A tryptophan stands out on the β-sheet face of the arginine repressor from the Enterobacter cloacae complex, surrounded by aliphatic side chains, with a phenylalanine and a glutamate on a neighbouring loop. That face was the target site for a nanobody. All structures and outcomes here were predicted computationally, and none was confirmed by experiment.

Target sequence: MNPQLRPAPDAARTVSEMVVSVEHNSEFILIHTVAGYGRAVARILDYHQLPEILGVVAGSSIVWVAPRVVKRTALVHKQINYFTQNALIFTKNRLH

Starting nanobody: QVQLVESGGGLVQAGGSLRLSCAASGSILSAYVAGWYRQAPGKQRELVATIMSNGVPNYADSVKGRFTISRDNAKNTVYLQMNSLKPEDTAVYYCRHMQSRGRRVLDYWGQGTQVTVSS

Structure prediction before any mutation:
Amino acid sequence: MNPQLRPAPDAARTVSEMVVSVEHNSEFILIHTVAGYGRAVARILDYHQLPEILGVVAGSSIVWVAPRVVKRTALVHKQINYFTQNALIFTKNRLH
Amino acid sequence: QVQLVESGGGLVQAGGSLRLSCAASGSILSAYVAGWYRQAPGKQRELVATIMSNGVPNYADSVKGRFTISRDNAKNTVYLQMNSLKPEDTAVYYCRHMQSRGRRVLDYWGQGTQVTVSS
Repeated sequence: MNPQLRPAPDAARTVSEMVVSVEHNSEFILIHTVAGYGRAVARILDYHQLPEILGVVAGSSIVWVAPRVVKRTALVHKQINYFTQNALIFTKNRLH
Repeated sequence: QVQLVESGGGLVQAGGSLRLSCAASGSILSAYVAGWYRQAPGKQRELVATIMSNGVPNYADSVKGRFTISRDNAKNTVYLQMNSLKPEDTAVYYCRHMQSRGRRVLDYWGQGTQVTVSS
């Protein structure tokens, strides 16, 4: 068996593998994703139920996050950055 | 290439109502976020209400319970129903549509409509 053909250990991957950048405009946080992963990132974010997030909408490569308190947008941006670096994902649809 | 067409502003007595509307023309995409902002003389522009494409609204504390934002995605139009108006609601009200094409954020503002609430 060639070890180089063996897939990497199936450790859970972080959301950061699907994220290009996390930005904000002082009112909303914008997550730019790898094309086709916008809705997946949004679903995972929504699953973790971060208390300072009011709402989330996604397209194919972008996620819009509304902070619950606009004055805290920069704080929520930091929380989302931490989330994207540390939150685990499963890349196979048959995982339940 | 997108133009925002605002209507519904004007002069009204305190306790009265106005309905603002804002239609985006020239775009086939629904805004991910649309909303209303206002600016009184000598003050910074402030959020009044926003609504996401999935219908989730957000309101400034000063207007909660009095203002209702809604949208018609098929018409690319956002509405602001303003009830129980107060003199402190007097401002220029700006419509905003935020759209995206792929990863490109497209952020449009209207030219504003005056709302004046007299006592």

Numbering runs sequentially along each chain, not by an antibody scheme. In the starting model, binder Y32, V33, M52, M98 and V105 gathered around that tryptophan, target W64, while binder Y37 and R96 held target E27. This nanobody was the first reference, and changes were carried forward only when a design outranked the reference and replaced it.

The first design combined R96K and S100V in CDR3, and it ranked far lower. Binder R96 had formed a salt bridge with target E27, and S100 had rested against target I62. Lysine keeps the charge but lacks arginine's reach and forked hydrogen bonding, which may have mattered, although the variant could not be placed reliably.

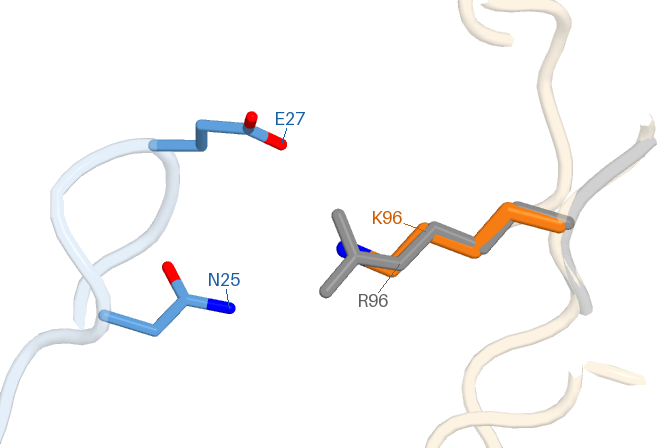
R96K overlaid on the reference pose near target N25 and E27, with the old side chain gray, the new one orange and target residues blue. Only one of the repeated predictions is pictured each time, with dashes for its possible hydrogen bonds; some don't hold up in repeat predictions, and the text doesn't count them.

With V33N in CDR1 and S100L, predicted affinity fell steeply. Binder V33 had sat against target F28 and W64, aromatic neighbours that would probably repay little of the cost of burying an amide. No dependable pose emerged, so crowding by the leucine was also possible.

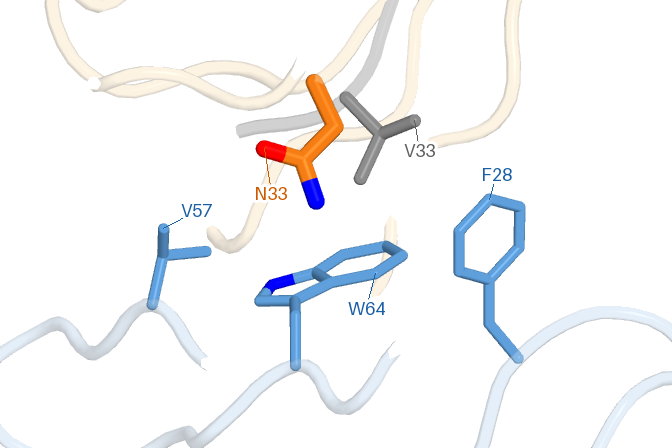
V33N on the reference pose, with target F28, V57 and W64.

Y32I in CDR1 and N54D in CDR2 gave a much poorer predicted binder. The tyrosine had covered target V57, A58, G59 and W64, and the asparagine had hydrogen bonded to the backbone of target V56. The new contacts were uncertain, but isoleucine has no flat ring, and a charged aspartate side chain cannot donate a hydrogen bond.

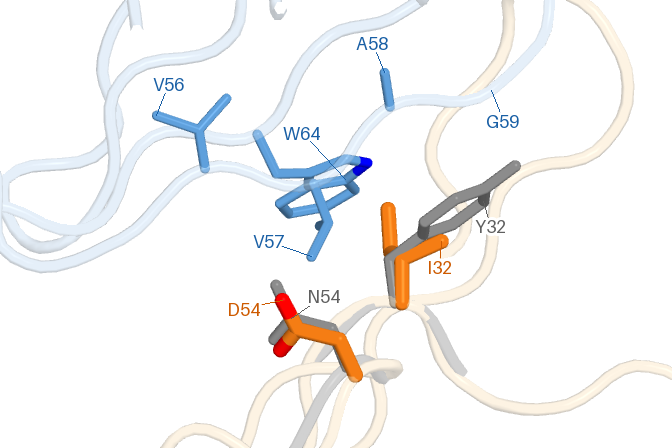
Y32I and N54D on the reference pose, beside target V56 to G59 and W64.

Pairing N54G with G102T in CDR3 made the modelled interaction much weaker and left its geometry unsettled. Glycine removed the amide that had reached target V56. Binder G102 had bonded through its backbone to target S61, perhaps in a conformation that suits threonine poorly.

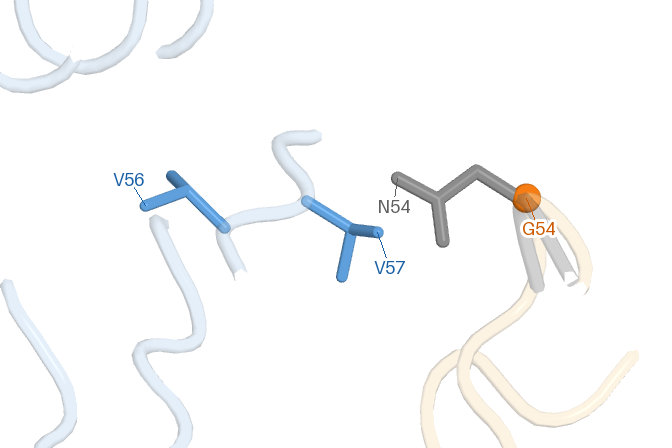
N54G on the reference pose, with target V56 and V57.

Next came Y32K with R103G in CDR3, which ranked far lower and had no clear placement. Binder R103 had only grazed the target, around S61 and T33. Trading the ring at position 32 for a charge beside target V57 and W64 looked costly, though glycine could also have loosened CDR3.

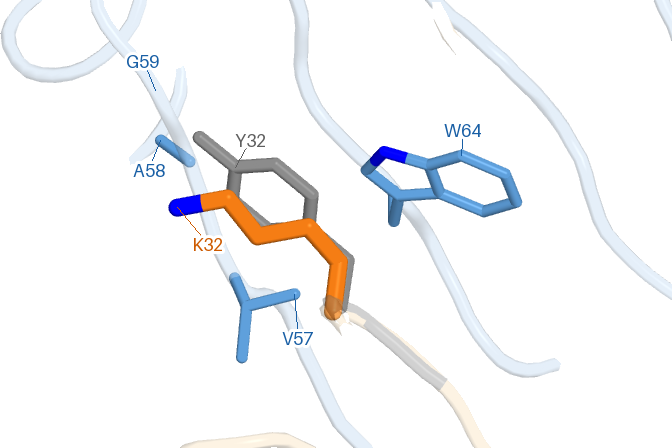
Y32K on the reference pose, facing target V57, A58, G59 and W64.

Predicted affinity fell with S53N in CDR2 and Q99R in CDR3. The original residues had merely brushed target V57 and W64, respectively, and the variant's pose was unreliable, so the contacts did not explain the loss.

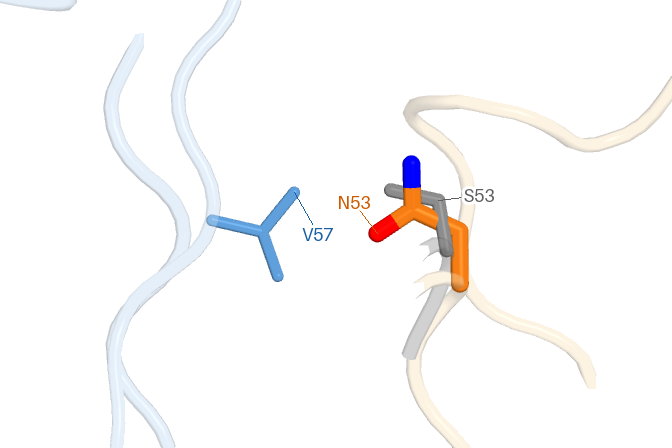
S53N beside target V57.

M52L in CDR2, together with R103I, weakened the modelled interaction greatly. Binder M52 had stretched across target G55, V57, W64 and A66. A flexible, unbranched methionine may fit the shallow space over a glycine better than leucine does, but there was no trustworthy pose to check this against.

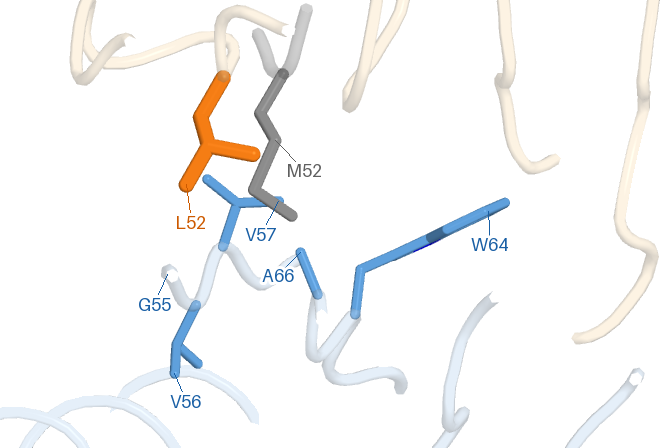
M52L among target G55, V56, V57, W64 and A66.

The design carrying Y32H and the CDR2 change N58L ranked higher and became the reference. Histidine kept a ring against target V57 and W64 while giving up A58 and G59. Leucine retained the contact with target L54 and also reached V70. A better match to that aliphatic pair was a plausible source of the gain, although neither change was tested alone.

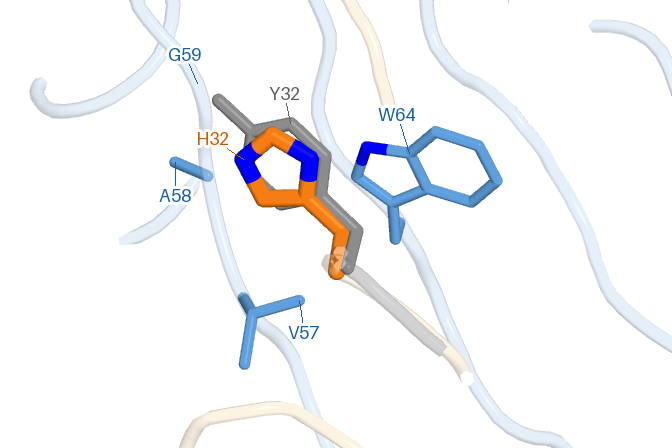
Y32H with target V57, A58, G59 and W64.

On that background, P57T in CDR2 and R96S produced a far poorer predicted binder, with no settled pose. The proline had scarcely touched target L54, though it may have shaped its own loop. Serine, short and neutral, could not replace the arginine's salt bridge to target E27.

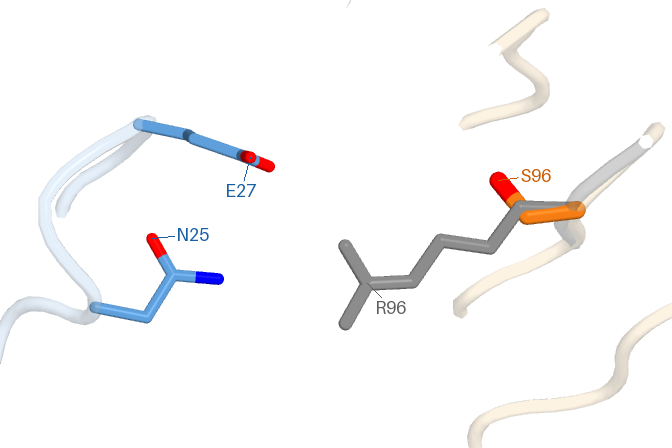
R96S on the reference pose, near target N25 and E27.

M52K with S100F sent predicted affinity sharply down. In the reference, binder M52 lay over target G55 to V57 and W64 to A66, and binder S100 met target I62 and W64. The variant could not be positioned with confidence, but burying a charge on the sheet or forcing a ring into a serine's space could each have been responsible.

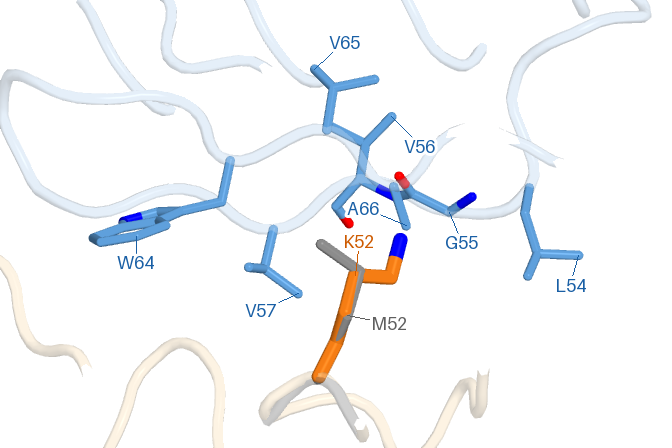
M52K on the reference pose, over target L54 to V57 and W64 to A66.

Q99W and R103G together ranked far lower. Both original residues had been peripheral, the glutamine near target W64 and the arginine near target S61 and I62. Such light contacts did not account for the drop, and with no reliable new pose, an altered CDR3 conformation remained a guess.

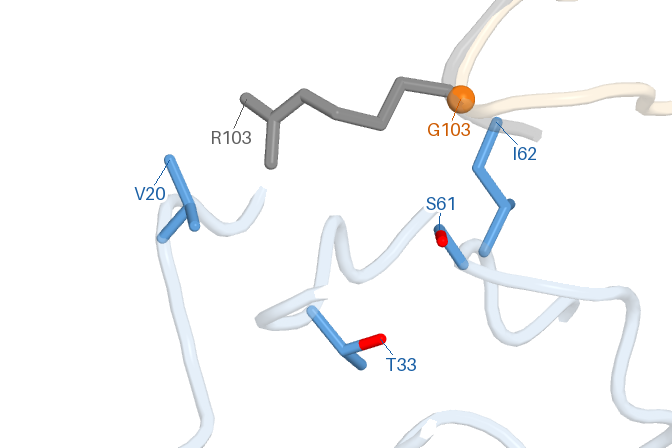
R103G with target V20, T33, S61 and I62.

The modelled interaction became much weaker with S53G and N54D. Binder S53 had only skimmed target V57, whereas N54 had leaned on it and bonded to the backbone of target V56. The pose was uncertain, but a second loss involving aspartate suggested that the neutral amide mattered.

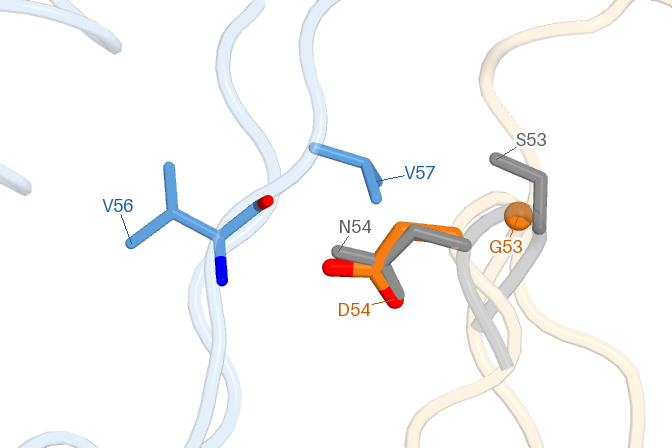
S53G and N54D on the reference pose, beside target V56 and V57.

Predicted affinity rose with L58W and the CDR3 change M98F, and both entered the reference. The tryptophan kept target L54 and V70 and added a hydrogen bond to the backbone of target R68; an indole offers a broad nonpolar face as well as a donor. Phenylalanine held target W64 but lost the methionine's contact with F28. The contacts pointed toward position 58, without isolating its contribution.

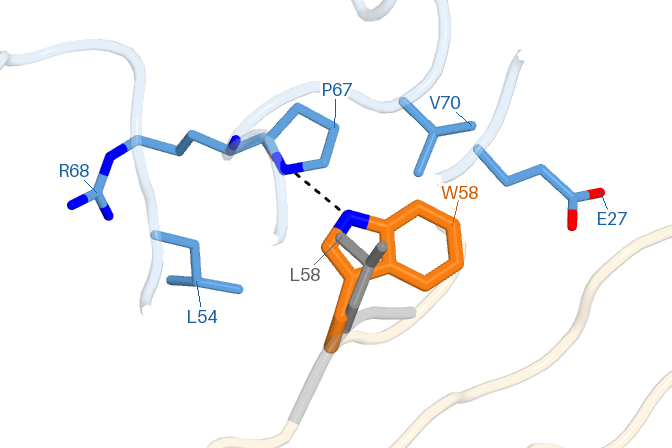
L58W with target E27, L54, P67, R68 and V70.

P57A and F98W then gave a better predicted binder, which took over as the reference. Alanine, like proline, hardly touched target L54, while the larger ring at position 98 lay against target F28 instead of W64. Elsewhere, binder H32 picked up target G59 and binder V56 picked up target G55, so the benefit may have involved a small resettling of the interface.

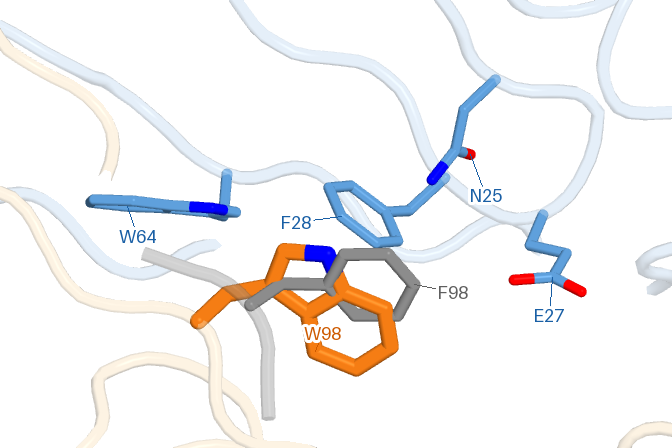
F98W with target N25, E27, F28 and W64.

Q99I with R103Y ranked lower. Isoleucine stayed at the fringe of target W64, and tyrosine kept the arginine's contact with target S61 while adding A35. Binder L47 gained target V70, but binder H32 lost target G59. These exchanges did not clearly explain the decline; added contacts were no guarantee of a higher rank.

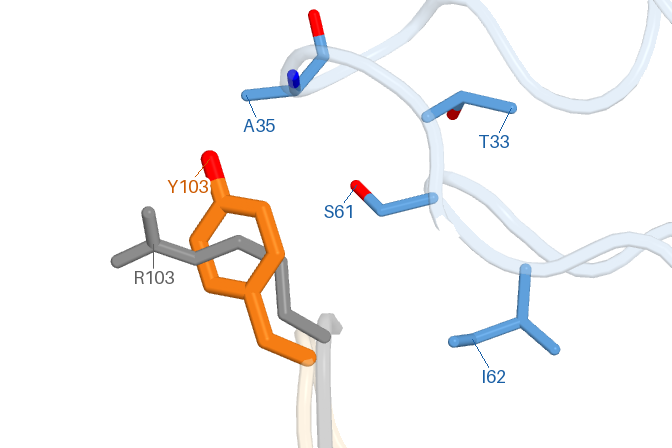
R103Y near target T33, A35, S61 and I62.

H32M and the CDR2 change V56F weakened the modelled interaction severely, leaving no convincing pose. The histidine had rested on target G59 and W64, and the binder's valine on target L54 and G55. Losing the ring at position 32 may have hurt, as may fitting a bulky one so close to the sheet at position 56.

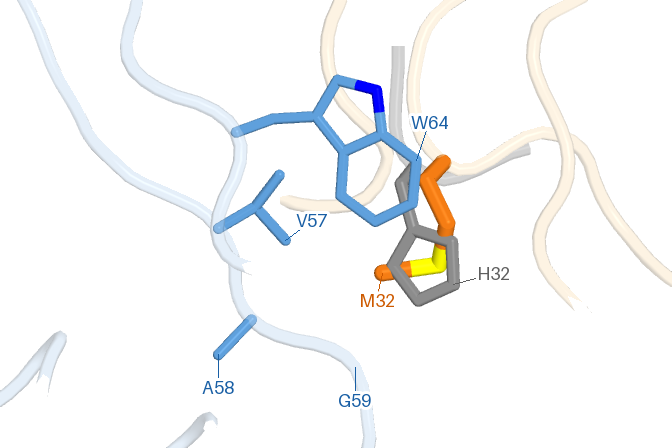
H32M with target V57, A58, G59 and W64.

With M52V and W58Y, predicted affinity fell a long way. Valine was probably too short to span the two target strands as methionine had, and tyrosine offered less surface than tryptophan for target L54 and V70. The model was too uncertain to show either effect.

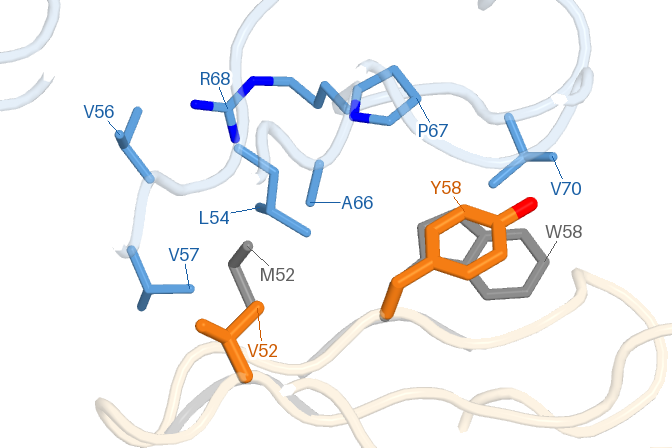
M52V and W58Y on the reference pose, with target residues including L54, V57, A66 and V70.

The combination of N54W and A57W made a much poorer predicted binder. It replaced the amide bonded to target V56 and added bulk where alanine had only just reached target L54. Crowding around CDR2 seemed plausible, though the new contacts could not be assigned.

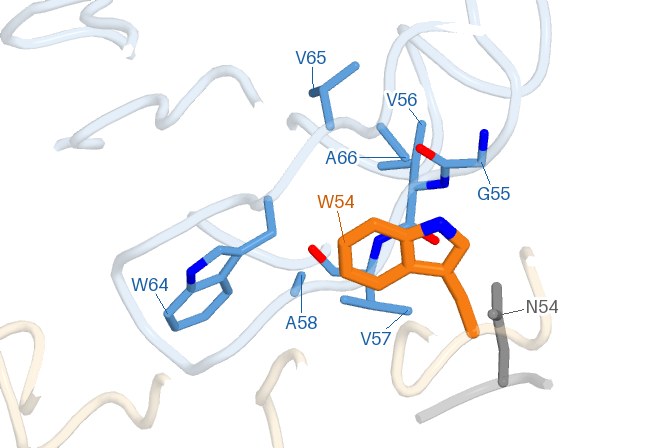
N54W on the reference pose, over target G55 to A58 and W64 to A66.

The best design overall was therefore the reference carrying Y32H, P57A, N58W and M98W relative to the start. It ranked far higher than the starting nanobody, and its interface was predicted with confidence.

Final nanobody: QVQLVESGGGLVQAGGSLRLSCAASGSILSAHVAGWYRQAPGKQRELVATIMSNGVAWYADSVKGRFTISRDNAKNTVYLQMNSLKPEDTAVYYCRHWQSRGRRVLDYWGQGTQVTVSS

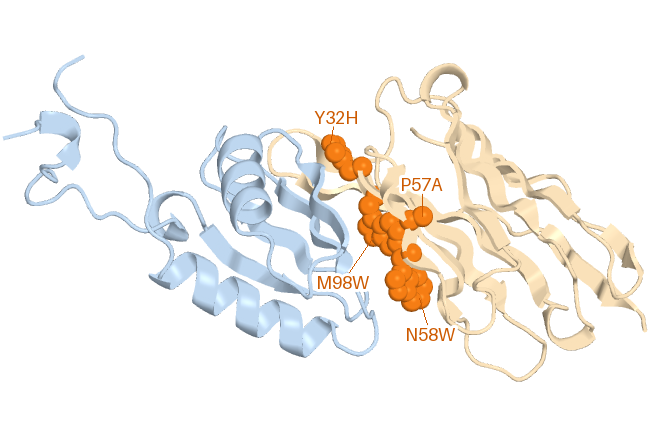
The final complex, with the target pale blue, the binder pale orange and side chains that differ from the start as orange spheres.

For this target, the predictions favored close nonpolar cover of the sheet, secured by a few polar anchors. On the binder, that meant a flexible methionine at 52 across the strands, a ring such as histidine at 32 and a valine at 33 beside target W64, and tryptophan at 98 against target F28. Position 58 suited a large hydrophobic side chain over target L54 and V70; that packing persisted in the final model, whereas the hydrogen bond to target R68 did not. The anchors were binder N54, on the backbone of target V56, and binder R96 with framework Y37, on target E27.

Designs ranked lower when they put charge or branching at 52, removed the ring at 32, replaced N54 or R96, enlarged binder V56 or S100, or altered even the peripheral Q99 and R103. Because changes always came in pairs, these preferences were inferred rather than isolated. Taken together, the predictions favored preserving the central fit and polar anchors while adding aromatic surface at binder positions 58 and 98.